Designing a minibinder against a DUF3846 domain-containing protein

A phenylalanine on a strand, just beyond a loop rich in aspartates, is the landmark of this site on a DUF3846 domain-containing protein from Eubacteriales. The binder is a helical chain of 70 residues. Every structure and outcome here is computed, and none has been checked by experiment.

Target sequence: MMKNENTIKVLKIEPGKMPYEKEMVNDLEGIQAEVEGMFECVYLDNNCIAVVNEEGKLNGMELNRRIGNDIIAGPFFICGDSDDGEFISLTDEQMEVFASEFKDAPVFSGDEPEAQPRMIVTSFNY

Starting binder: SLDALFVLPEAKAVARRIVEIFEEAYANPGITEDQIRAQFKAALQTVTDEEDKEDLKMAFRIRLLMYKAQ

Backbone model:
Amino acid sequence: MMKNENTIKVLKIEPGKMPYEKEMVNDLEGIQAEVEGMFECVYLDNNCIAVVNEEGKLNGMELNRRIGNDIIAGPFFICGDSDDGEFISLTDEQMEVFASEFKDAPVFSGDEPEAQPRMIVTSFNY
Amino acid sequence: SLDALFVLPEAKAVARRIVEIFEEAYANPGITEDQIRAQFKAALQTVTDEEDKEDLKMAFRIRLLMYKAQ
């Protein structure tokens, strides 16, 4: 039996679909598989993080949801934040809050200013 | 260098500490993942600016994930 020591419960959000709860493998390969590429973090209220594809718009992925003043392209997930830099499972309350927030998949024209890639801003924070 | 991304002295110090933590971990296989996380958590206590905390946690998280993947 493979040990399943490194799984966390997250809210998965795919373009055009209702959010759903899933367990995911919490390592580099697992995270990159969920967002289909290299990832970045968008910090949310309630000690949660959206983990998104850092080049989703550049790679032509389908527009998914708005977060703050941005539009996220491609699949992403929401997980809990910790003080020691680890992604952690969502609580039931956190799951409910964000499932409600993101339940409707909006229609994007593609002409929104926030739909355009912002190549010079975010990739240098590492 | 990682600390160049930060303005406040305490954030620069934690950025430098992140680099040191992983240099030590690569040089000493006896250091555990829990010890790496504990050292970062202790260092982060000095930072009060929320954006700096978020950026430092992201920098640490990426390095920890890469360290674990080899």

The landmark is target F87. At the start, binder helix 2 faces target D83, D84 and E86, while helix 3 runs past target Y43, C41, F87 and L28. Each variant is made by substitution in the running best binder and compared with it.

Statement: M58K would impair predicted recognition of the target. True?

Result: True, predicted recognition is impaired. Binder M58, in helix 3, rests against target C41. Lysine keeps that contact and adds a salt bridge to target E40, which in this pose apparently does not make up for losing methionine's nonpolar side chain. The starting design remains the running best.

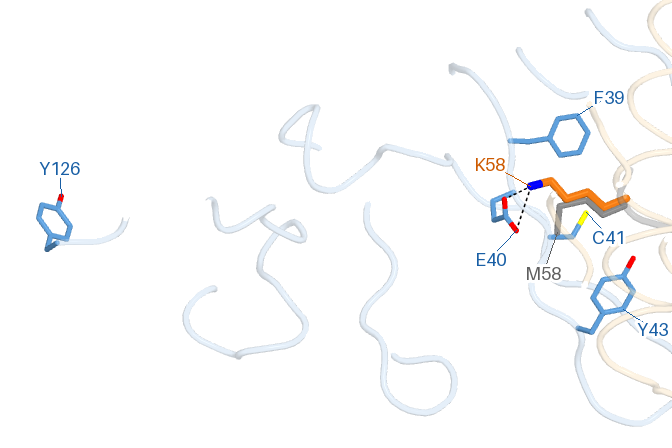
M58K near target E40, C41 and Y43, with the old side chain gray, the new one orange and target residues blue. Each close-up shows one of several predicted models, with close polar atoms joined by dashes; the discussion ignores those that don't recur across predictions.

Could you say whether R37A, K41R and A69V together are favourable for predicted binding?

Result: No, they are predicted to be unfavourable. In helix 2, alanine gives up binder R37's salt bridge to target D84 and its contact with target E86. Binder R41 takes over the bridge but lacks the lysine's contact with target D83. In helix 3, V69 sits more fully against target L28. No single substitution can be blamed from this variant, and none is kept.

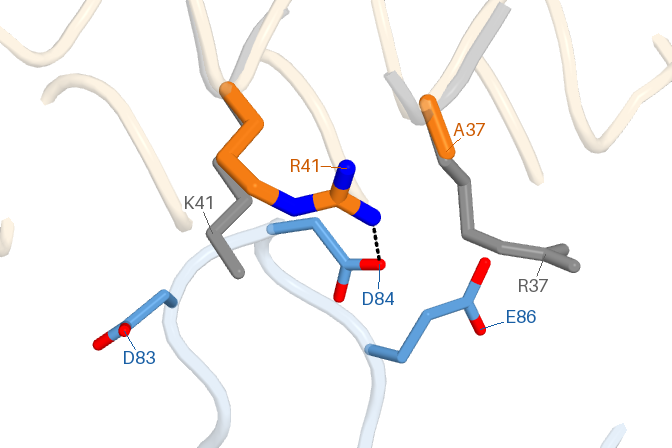
R37A and K41R beside target D83, D84 and E86.

Would the A69Y variant be predicted to bind less well than the running best?

Result: Yes, weaker binding is predicted. Binder A69 only grazes target L28, whereas tyrosine lies against target L28 and E29 and hydrogen-bonds to the latter. The contacts look richer, so they do not explain the loss. Alanine stays.

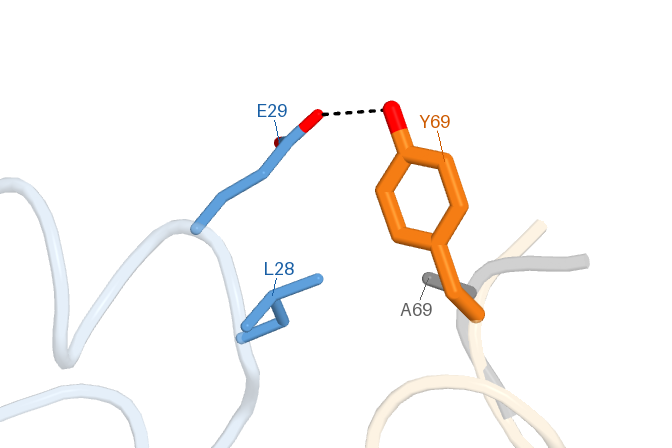
A69Y beside target L28 and E29.

Is the variant with L5S and F60L expected to hold onto the target as well as before?

Result: No, it is predicted to hold on less well. Binder L5, in a loop, has no lasting target contact; serine hydrogen-bonds to the backbone of target S123 and N125 and touches F124. In helix 3, F60 skims target D84 and G85, and leucine skims only D84. Binder F40 also leaves target D84. The new contacts with the target's tail may not repay these losses, and the pair is dropped.

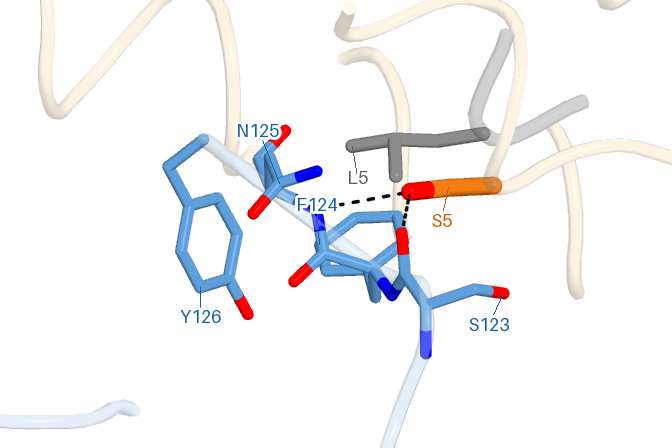
L5S beside target S123, F124 and N125.

Statement: L2I, F40L and K41R would impair predicted recognition. True?

Result: True, the modelled interaction is weaker. Binder position 2 makes no regular target contact with either side chain, and L40 meets target D84 as the phenylalanine does. Binder R41 again gains a salt bridge to target D84 while losing D83. The added charge pair is not enough to carry this combination, which is set aside.

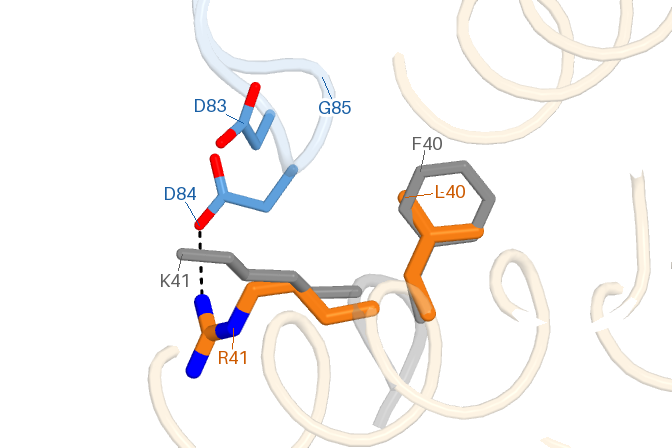
K41R and F40L near target D83, D84 and G85.

Is R63H with A69F a favourable change for computed binding?

Result: No, it is predicted to be strongly unfavourable. In the running best, binder R63 has no stable target partner and A69 just reaches target L28. The variant cannot be placed reliably on the target, so there are no new contacts to interpret. Neither substitution is kept.

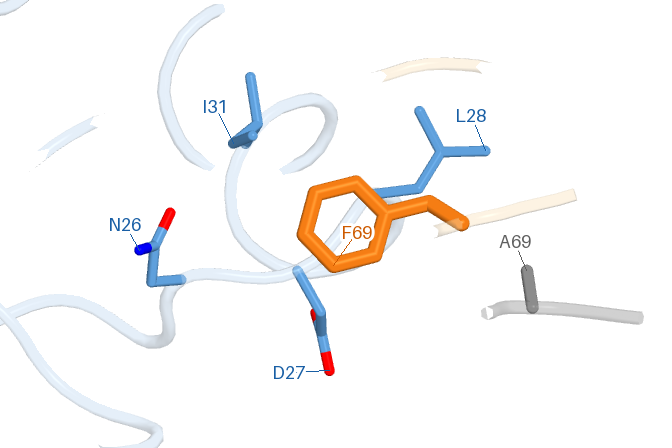
A69F near target D27, L28 and I31.

Should the variant with K41V and L65F be expected to bind less well?

Result: Yes, weaker binding is expected. Valine removes binder K41's positive charge beside the acidic loop and touches target D84 but no longer D83. In helix 3, phenylalanine meets the same target residues as L65: D27, L28, I31 and F39. The lost charge or the bulkier ring could be responsible, and both substitutions are discarded.

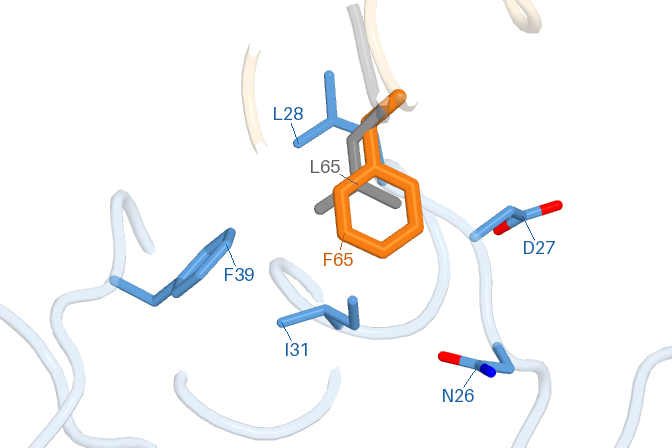
L65F among target D27, L28, I31 and F39.

Does the modelled K41H variant hold onto the target as well as before?

Result: No, its predicted hold is weaker. Binder K41 lies along target D83 and D84, while histidine only brushes D83. Binder R63 gains a hydrogen bond to the backbone of target Y126, without rescuing the variant. A long, positive side chain probably suits these aspartates better than a short, mostly neutral ring, so lysine stays.

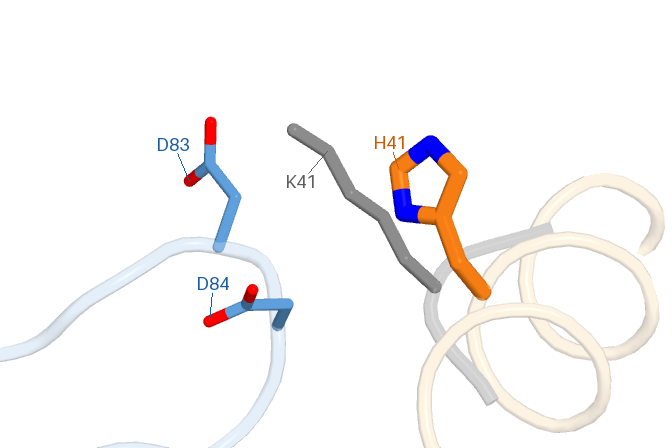
K41H beside target D83 and D84.

Statement: R37A alone would impair predicted recognition. True?

Result: True, recognition is predicted to suffer. Alanine still touches target D84 but loses the arginine's salt bridge to it and its contact with target E86. Binder F40 also comes away from target D84, though binder K68 finds a bridge to target E86. Arginine's reach and charge seem useful against this acidic patch, and it is retained.

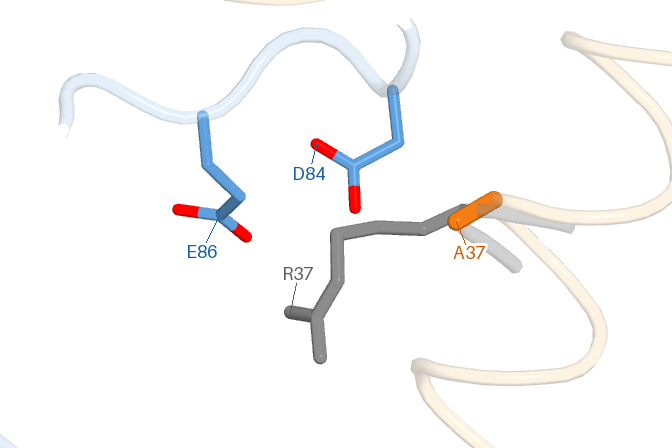
R37A beside target D84 and E86.

Are K41Y, F60N and L65W together favourable for predicted binding?

Result: No, the prediction is far worse. The substitutions remove binder K41's charge near target D83 and D84, replace the F60 ring near target G85 with a small polar group, and put a much larger side chain where L65 meets target I31 and F39. No dependable binding arrangement emerges, so the cause stays open. The running best is unchanged.

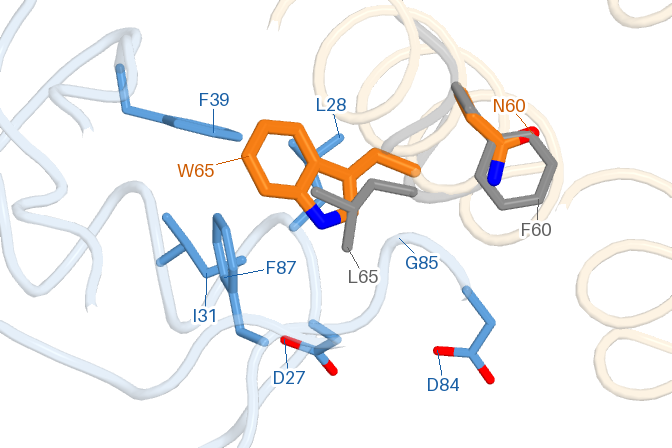
L65W and F60N, laid onto the earlier design's pose, near target L28, I31, F39, D84 and G85.

Would weaker binding be predicted with E54K, K57Q and M58K?

Result: Yes, much weaker binding is predicted. All three lie in helix 3. Binder K54 preserves the glutamate's contact and backbone hydrogen bond with target Y43, and K58 touches target C41 without forming a salt bridge. Glutamine loses binder K57's bridge to target D81 and its hydrogen bond to the backbone of target S82. Those losses are a plausible cause, though K57Q is not tested alone. The set is rejected.

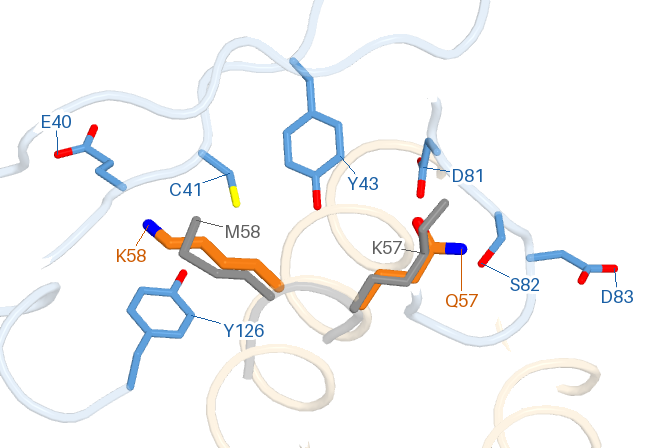
M58K and K57Q near target C41, Y43, D81 and S82.

Is the M58V variant expected to hold onto the target as well as before?

Result: Yes, about as well in the prediction. Valine keeps methionine's contact with target C41 and adds target Y43, while binder E54 loses its backbone hydrogen bond to Y43 and binder F40 leaves target D84. A smaller nonpolar residue seems tolerable here, but with no clear gain, methionine stays.

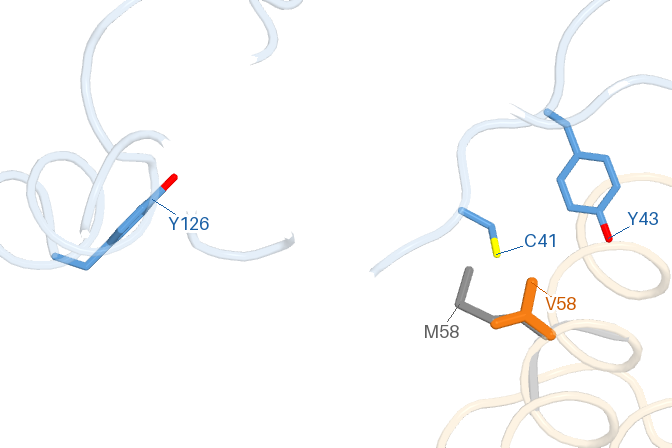
M58V beside target C41 and Y43.

Statement: E54I with A69L would impair predicted recognition. True?

Result: True, computed recognition declines. Binder I54 still lies against target Y43, but the backbone hydrogen bond made at this position is gone. Leucine at binder position 69 engages target L28 no more than alanine does. The added hydrophobic bulk brings no new partner, and the pair is dropped.

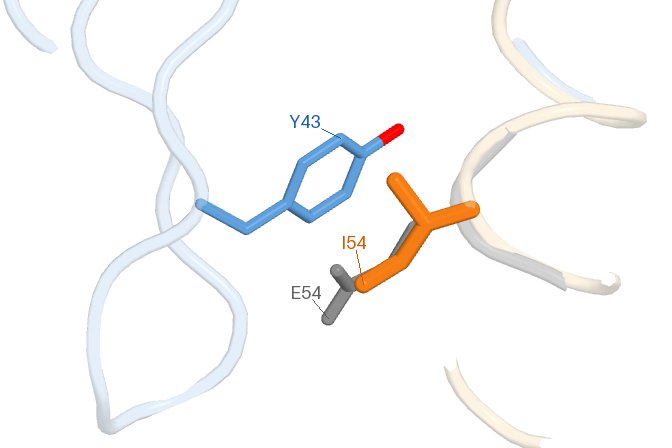
E54I beside target Y43.

Could you say whether E20Q, E54R and R61Y together are favourable for computed binding?

Result: Yes, they are predicted to be favourable. Binder position 20, in helix 1, stays clear of the target. R54 remains against target Y43, without the backbone hydrogen bond. Binder R61 touches target G85 and F87, and tyrosine extends this to E86, plausibly because a flat ring fits well along the strand.

The pose shifts. Binder D55 now hydrogen-bonds to target Y43, binder K57 hydrogen-bonds to the backbone of target D83 and rests on D84, and binder R37 leaves target D84. The gain belongs to the three substitutions as a set, and this variant becomes the running best.

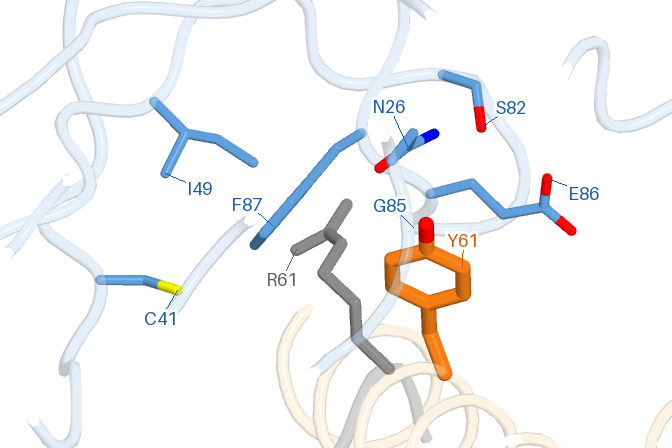
R61Y beside target G85, E86 and F87.

Would the variant with D55N and M58A be expected to bind less well than the new running best?

Result: Yes, weaker binding is expected. Binder D55 hydrogen-bonds to target Y43 and touches F124, and asparagine keeps neither contact. Binder M58 now nestles among target C41, Y43, I49 and F87, whereas alanine hardly reaches Y43. The pose moves again, returning binder K57 to target D81 and S82. Either the lost hydrogen bond or the emptied space could explain the decline, and neither substitution is kept.

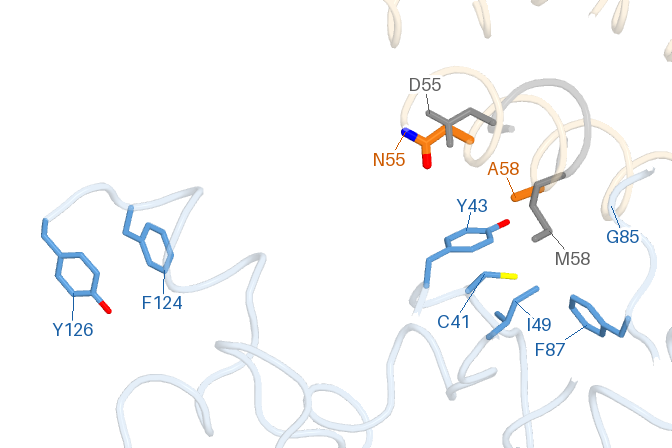
M58A and D55N near target C41, Y43, I49, F87 and F124.

With M66Y and K68A, does the modelled binder still hold onto the target as well as before?

Result: Yes, and it is predicted to hold on even better. Binder M66, in helix 3, only skims target L28. Tyrosine lies against target L28 and M38 and hydrogen-bonds to Q32, while binder L65 gains contact with target I31. Binder position 68 has no persistent partner before or after. The contacts point toward the tyrosine, but the two substitutions are not separated, and both pass into the running best.

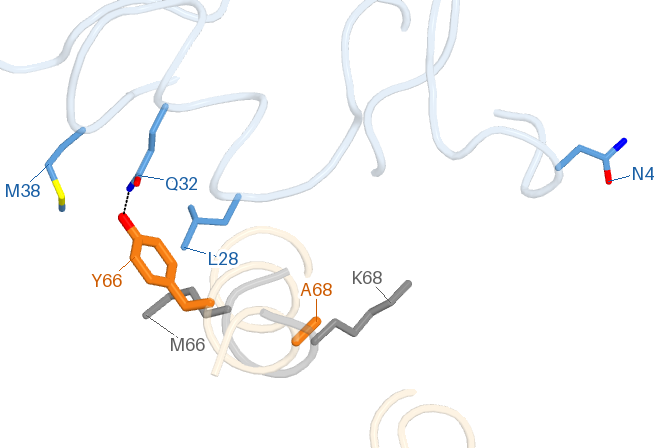
M66Y and K68A with target L28, Q32 and M38.

Statement: M58K, made in the present running best, would impair predicted recognition. True?

Result: Not true; predicted recognition improves. Binder M58 here touches target I49 and F87. Lysine lies along target Y43, I49 and G85, forms a salt bridge with D81 and hydrogen-bonds to the backbone of G85. Binder Y61 also gains a hydrogen bond to the backbone of target F87.

In the starting design, the same substitution pairs with target E40 and fares worse. The shifted pose probably makes the difference, giving the lysine's hydrocarbon stem a surface to cover and its charged tip well-placed partners. M58K is carried forward.

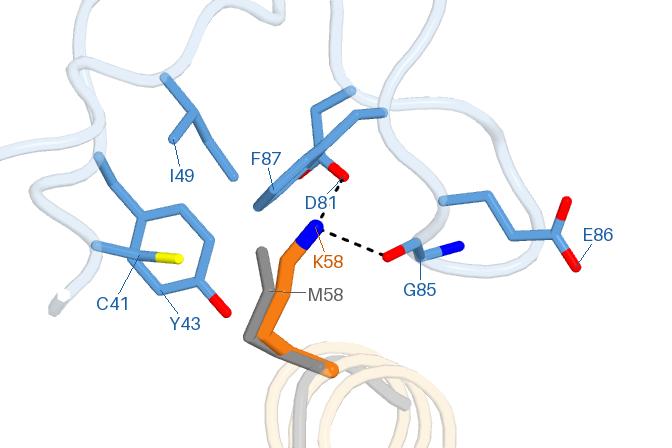
M58K among target Y43, I49, D81 and G85.

Is Y61R a favourable change for predicted binding?

Result: No, it is predicted to be strongly unfavourable. Arginine still touches target G85, E86 and F87, and adds a salt bridge to E86 and hydrogen bonding to target N26. However, the tyrosine's hydrogen bond to the backbone of target F87 disappears and the pose shifts, pulling binder D55 from target Y43 and binder K57 from target D83 and D84. This lone reversal suggests that tyrosine steadies the whole arrangement, and it stays.

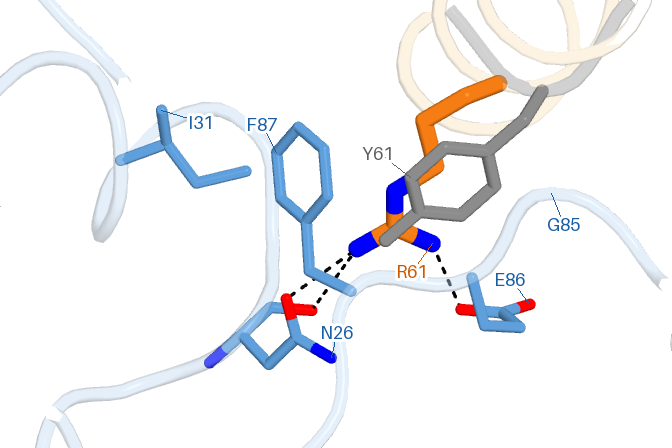
Y61R near target N26, G85, E86 and F87.

The best design overall carries E20Q, E54R, M58K, R61Y, M66Y and K68A. It is predicted to bind far better than the start, and its interface is modelled with confidence.

Final binder: SLDALFVLPEAKAVARRIVQIFEEAYANPGITEDQIRAQFKAALQTVTDEEDKRDLKKAFYIRLLYYAAQ

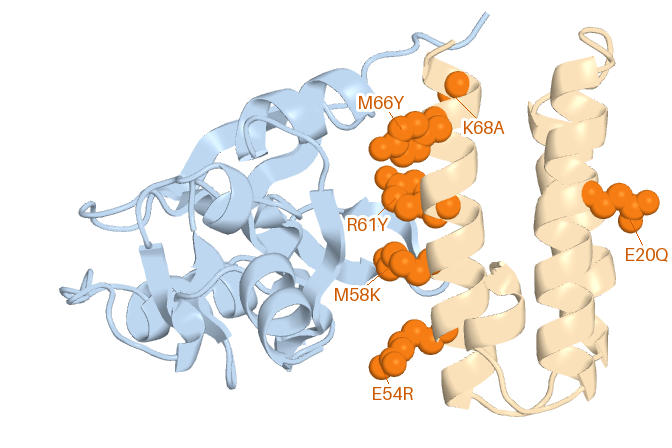
The final complex, with the target pale blue, the binder pale orange and side chains that differ from the start as orange spheres.

The predictions favour a binder whose helix 3 carries most of the interface. The best-supported choices are tyrosine at binder position 61, along target G85 to F87, and lysine at position 58, reaching target D81 and the G85 backbone. That lysine helps only in the later pose; in the starting pose, methionine or valine does better.

Around this centre, the favoured design places binder R54 and the hydrogen-bonding D55 at target Y43, and binder K57 at target D83 and D84. Further along, it offers nonpolar surface: binder I62 to target F39, L65 to target D27 and I31, and Y66 and A69 to target L28. These roles rest mainly on contacts and combined substitutions. In helix 2, the starting pose favours keeping the long, positive R37 and K41 beside the acidic loop, and R37 ends in a salt bridge with target E86.

The predictions argue against returning binder position 61 to arginine or stripping charge from positions 37 and 41. Every variant that enlarges L65 or A69 also fares worse, although only A69Y is tested alone. An extra salt bridge or hydrogen bond is no guarantee of better predicted binding, and appears most useful when the neighbouring contacts survive.